Student: What is the target, and where does the binder sit?

Tutor: It is an effector binding domain-containing protein from Bacillales, possibly just one domain. The site spans an aromatic-rich strand surface and the neighboring helices and loops.

Student: Here is the target sequence: MEVKTIASFECGIIEKEYQLVGQSITANFPKGFPDAAIKVQMDFERRMDEIANSKSKQVLFSPYMSNGIFATYFASLEVDELNEIPDGMMGLELPLMKYAKICCSNRTIDQGYSKLFAWMGENGYKQNQFNDSCPIEIFYLENGAKEEVVEILIPIH

And the starting design, a 63-residue minibinder with two helices: DEEELEELREEIEEFKEEMEEFREEVIENAGNGASEEDAAMFRRMQQYYFTLIYRYVRLLMKQ

Tutor: All the structures and outcomes here are computed, so each verdict on binding is a prediction from a modeled interface.

Student: What happens when the binder swaps K to E at position 16 and F to M at 42?

Tutor: K16 touches target P30 and K31 and hydrogen-bonds to the F33 backbone, while F42 rests against target F29 and G68. The variant ranks worse. E16 keeps only P30, and M42 has no steady contact. Either loss could be responsible.

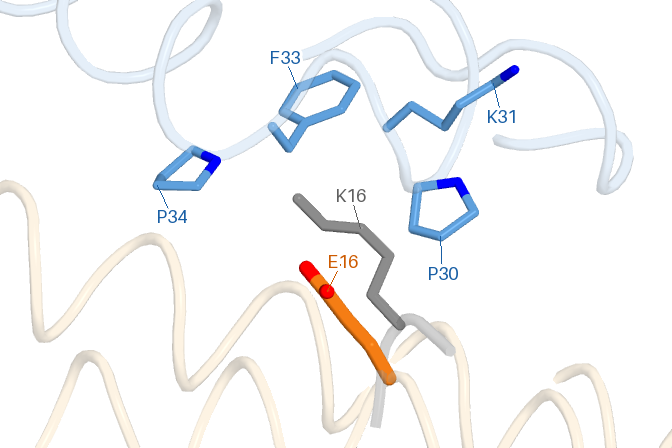
K to E at 16 near target P30, K31 and F33, with the old side chain gray, the new one orange and target residues blue. These views use one predicted model apiece and draw its polar contacts as dashes; the text follows the consensus of the predictions, so the two can differ.

Student: What about T to N at 51, R to T at 55 and Y to W at 56?

Tutor: T51 meets target I109, D110 and Y113, R55 meets I109, and Y56 meets P34 and I38. This variant is far less likely to bind, by the model. No reliable placement emerges, so the cause is unclear.

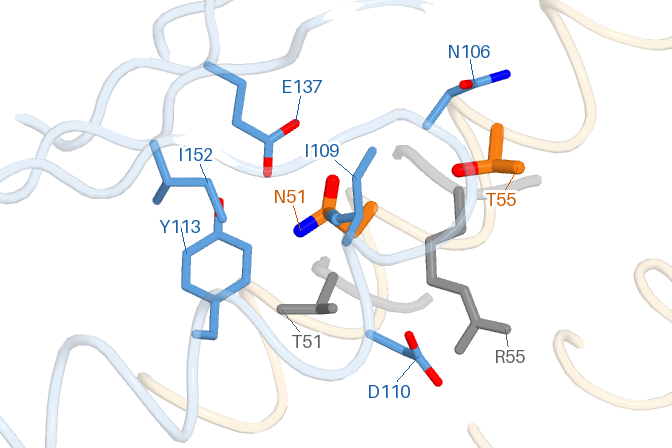
T to N at 51 and R to T at 55, near target I109, D110 and Y113.

Student: And R to N at 44, Q to N at 47 and F to L at 50?

Tutor: R44 touches target F117, Q47 hydrogen-bonds to Q127, and F50 nestles among F29, F33, Y64, A71 and Y73. The set is computed to be unfavorable. N44 loses contact, N47 bonds to target Y64 instead, and L50 retains only F29 and Y64. The emptier pocket may contribute.

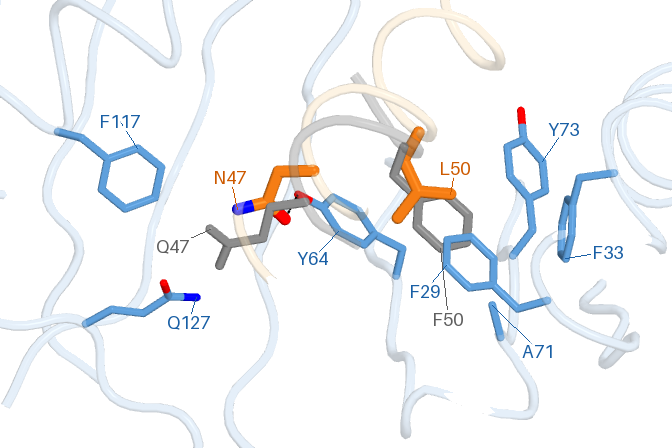
Q to N at 47 and F to L at 50, near target F29, Y64 and Q127.

Student: How does F to V at 50 do alone?

Tutor: It removes the ring from that same pocket, and is predicted to be harmful. V50 reaches only target F29 and Y64, and binder R43, Q47 and R55 also lose contacts. Valine is probably too small.

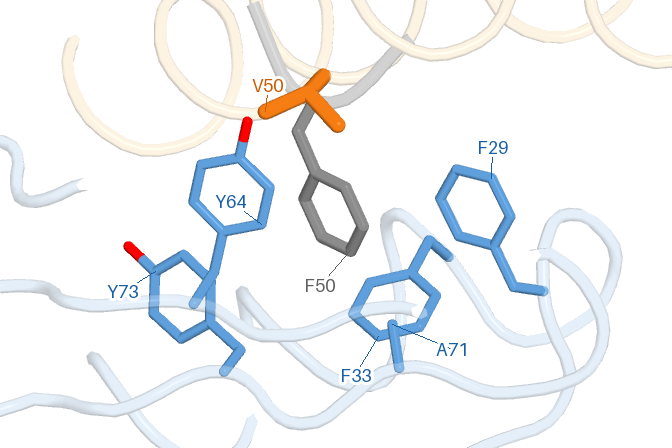
F to V at 50 among target F29, F33, Y64 and Y73.

Student: Suppose we swap F to D at 42, R to F at 43 and I to M at 53?

Tutor: F42 lies against target F29 and G68, R43 hydrogen-bonds to Q129, and I53 sits on F33 and P34. The variant ranks far worse, with no dependable pose. A charge beside target F29 could be costly, but the swaps cannot be separated.

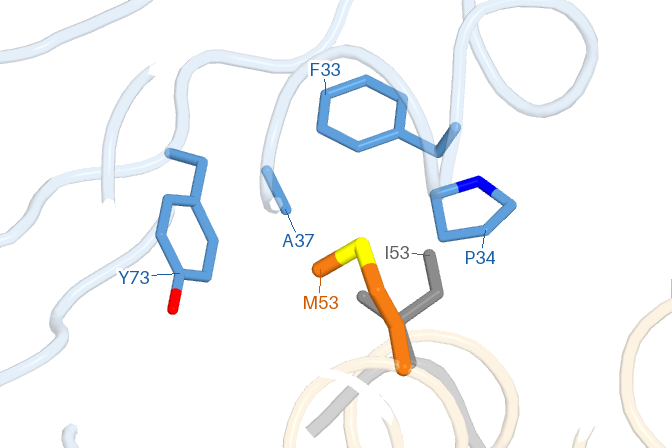
I to M at 53 beside target F33 and P34.

Student: What about F to L at 50 by itself?

Tutor: Again the ring leaves the pocket around target F29 and Y64. Binding becomes less likely, by the model, and the placement is uncertain. Together with valine, this suggests the pocket prefers a broad, flat ring to a branched chain.

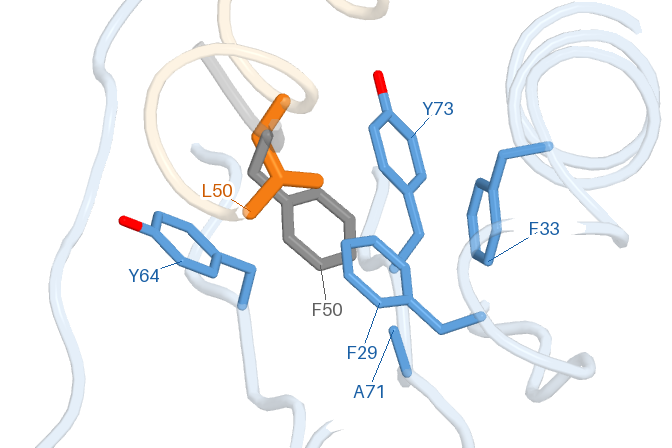
F to L at 50 among target F29, Y64, A71 and Y73.

Student: And E to W at 20, R to Y at 55 and K to R at 62?

Tutor: E20 touches target P30 and R55 touches I109. K62 forms a salt bridge with target E148 and bonds to the E142 and A145 backbones. The combination is computed to be unfavorable. W20 adds target K31, Y55 shifts to N106, and R62 contacts A145 and K146 without the bridge. Binder R23, Q47 and Y56 lose contacts too, so blame is hard to assign.

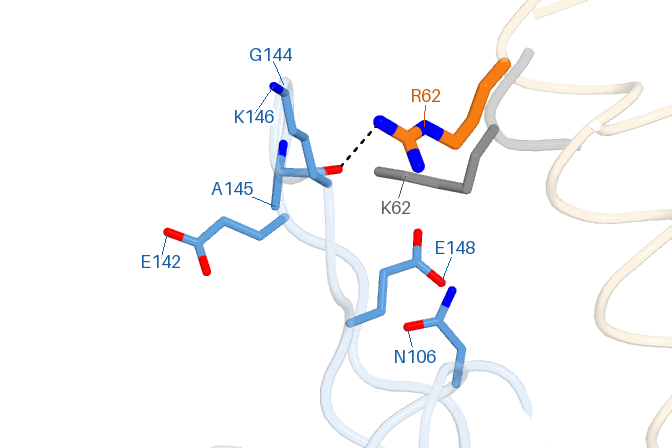
K to R at 62 near target A145, K146 and E148.

Student: What does R to K at 9 do?

Tutor: R9 leans on target P34 and pairs with D35. The swap is predicted to be harmless, ranking about the same. K9 holds no steady contact, so that salt bridge seems dispensable.

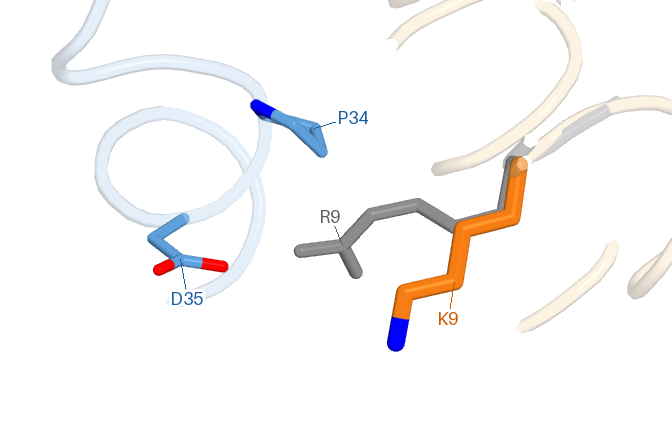
R to K at 9 near target P34 and D35.

Student: And I to L at 53?

Tutor: I53 fits against target F33 and P34. The variant ranks far worse and yields no trustworthy pose. Leucine is similarly sized and greasy but branches farther out, so shape probably matters here.

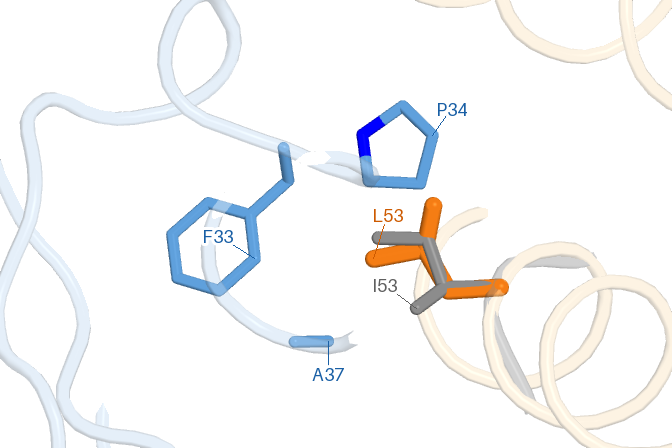
I to L at 53, overlaid on the earlier design's pose, beside target F33, P34 and A37.

Student: How about F to Y at 42 with I to E at 53?

Tutor: F42 covers target F29 and G68, and I53 covers F33 and P34. The pair is predicted to be very harmful, again leaving the pose unresolved. Glutamate likely suits that nonpolar patch poorly, though tyrosine's share is unknown.

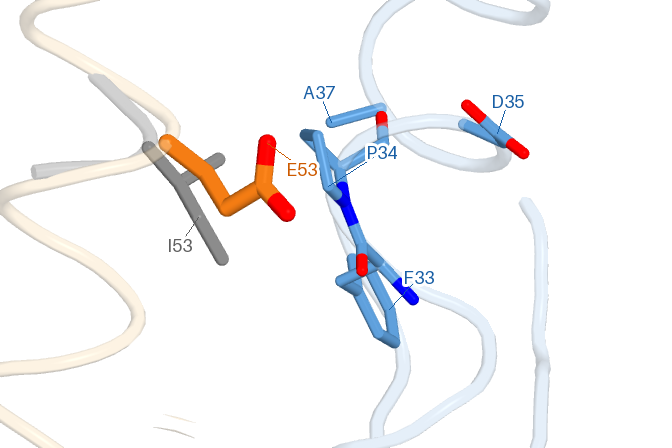
I to E at 53, overlaid on the earlier design's pose, beside target F33, P34 and D35.

Student: What about R to A at 44, Y to Q at 56 and L to I at 60?

Tutor: R44 touches target F117, Y56 touches P34 and I38, and L60 touches I38. The ranking is about unchanged, so the starting design remains the best design so far. A44 loses contact, Q56 keeps target P34, and I60 keeps I38. These positions appear fairly tolerant.

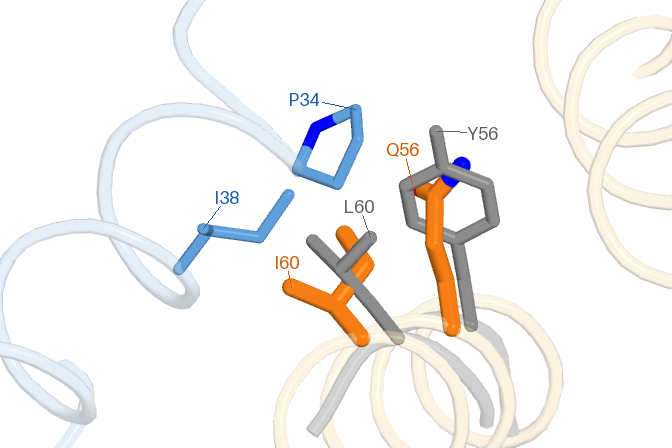
Y to Q at 56 and L to I at 60, beside target P34 and I38.

Student: And K to R at 62 alone?

Tutor: K62 pairs with target E148 and bonds to the E142 and A145 backbones. This variant ranks better and becomes the best design so far. R62 keeps the salt bridge and the A145 bond while also resting against A145, and binder R58 gains target N106. Arginine's broader charged group may fit this loop better. Its earlier companion swaps apparently masked the benefit.

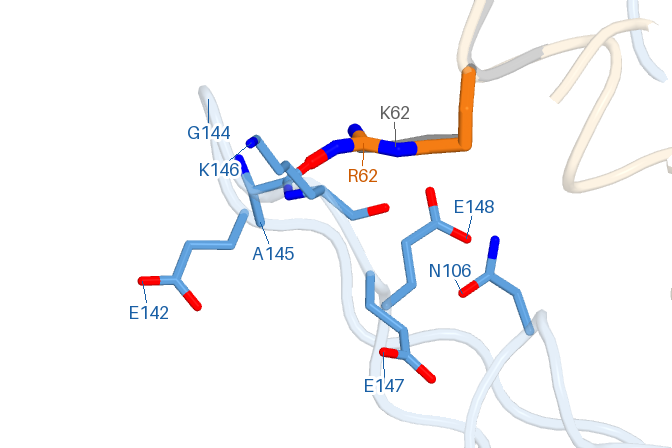
K to R at 62 beside target A145 and E148.

Student: From there, what about Y to S at 54 and R to K at 55?

Tutor: Y54 bonds to the target's S62 backbone and contacts Y64, Y73, E137 and F139. In this design, R55 bonds to the target's R107 backbone and pairs with D110. The swaps are computed to be favorable, and both carry forward. S54 hydrogen-bonds to target E137 and touches I109, K55 preserves arginine's interactions, and binder R58 gains a bond to target Q41. Serine may relieve crowding while satisfying E137, but neither swap is isolated.

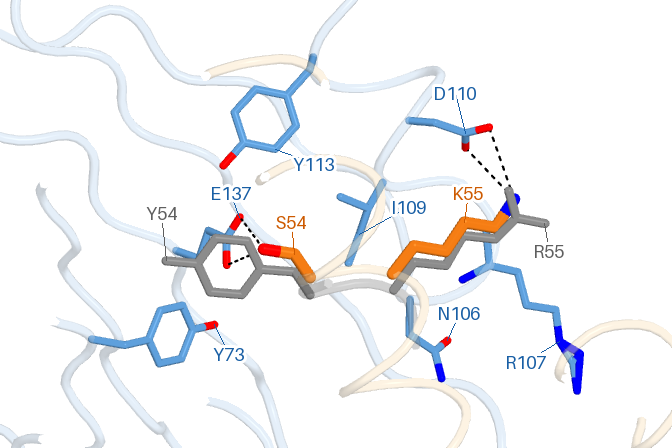
Y to S at 54 and R to K at 55, near target R107, D110 and E137.

Student: And M to L at 19, R to Q at 23 and T to I at 51?

Tutor: M19 touches target F29 and P30, R23 bonds to the F29 and G68 backbones, and T51 meets D110 and Y113. The variant is more likely to bind, by the model, so all three join the best design so far. L19 and I51 keep the same partners, Q23 keeps the G68 bond, and binder F42 gains target F29. Better nonpolar packing is plausible, though the contacts explain little.

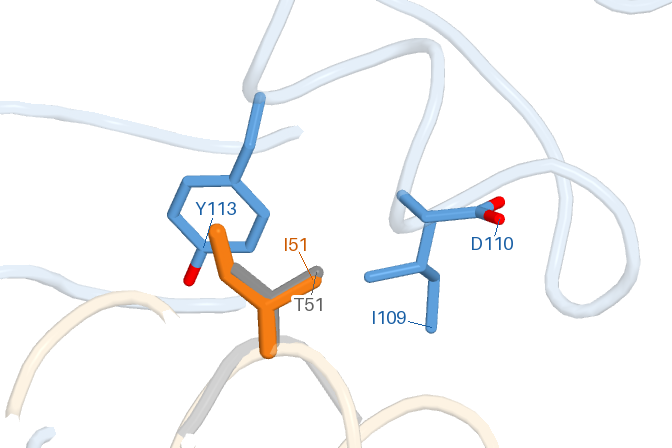
T to I at 51 near target I109, D110 and Y113.

Student: What about L to K at 19 and E to Q at 20?

Tutor: L19 lies on target F29 and P30, and E20 on P30 and K31. The result ranks far worse. K19 bonds to the target's F29 and G68 backbones, but neither it nor binder F42 packs against F29, and Q20 loses contact. New hydrogen bonds seemingly cannot compensate for the lost packing.

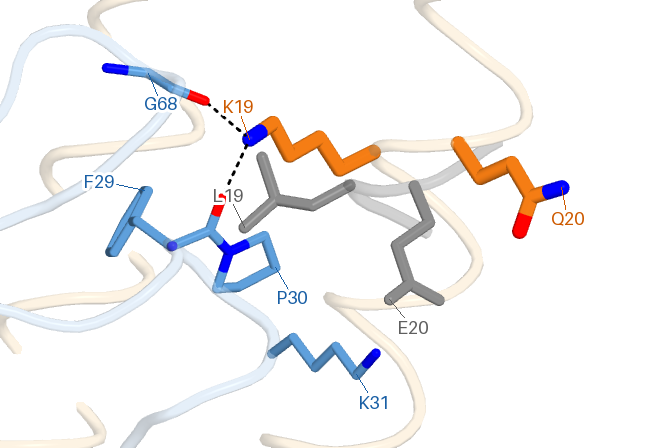
L to K at 19 and E to Q at 20, near target F29, P30 and K31.

Student: And K to W at 16 with Q to I at 23?

Tutor: K16 touches target P30 and bonds to the F33 backbone, while Q23 bonds to the G68 backbone. The pair is predicted to be harmful. W16 lies against target P30 and K31, and I23 has no steady partner. Both backbone bonds disappear, which may explain the drop.

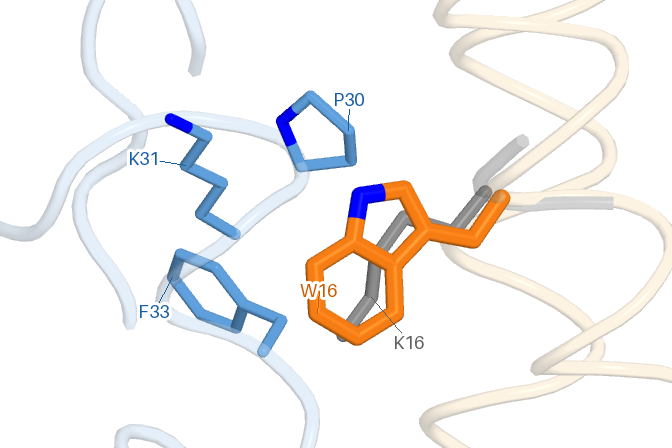
K to W at 16 beside target P30, K31 and F33.

Student: Which design is best overall?

Tutor: The one carrying L19, Q23, I51, S54, K55 and R62. It ranks far better than the start, with a confidently predicted interface.

Its sequence is: DEEELEELREEIEEFKEELEEFQEEVIENAGNGASEEDAAMFRRMQQYYFILISKYVRLLMRQ

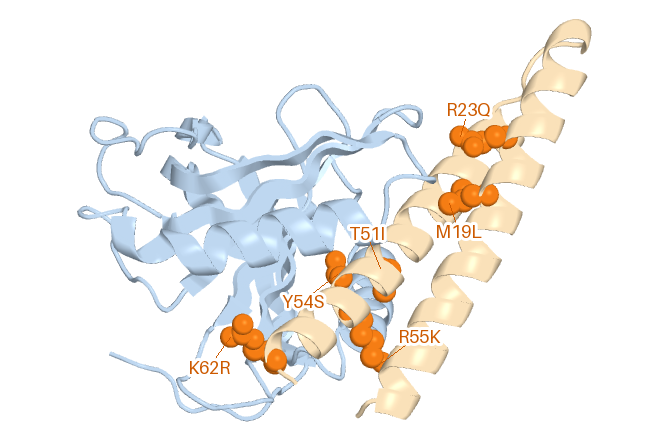
The final complex, target pale blue and binder pale orange, with side chains that differ from the start as orange spheres.

Student: So what does this target want from a binder?

Tutor: The predictions favor a well-fitted nonpolar core, with the binder's phenylalanine at 50 against target F29 and Y64, and isoleucine at 53 against F33 and P34. Single swaps support both. With less direct evidence, they favor binder L19 and F42 covering target F29, and I51 beside Y113.

Around that core, they favor hydrogen-bond donors at binder 16 and 23 for the target's backbone, a small polar residue at 54 for E137, and positive charges at 55 for D110 and at 58 and 62 for E45 and E148. Arginine at 62 has the clearest support. Binder positions 9, 44, 56 and 60 look more forgiving. The predictions argue against shrinking 50, reshaping 53 and, more tentatively, putting charges at 19, 42 or 53.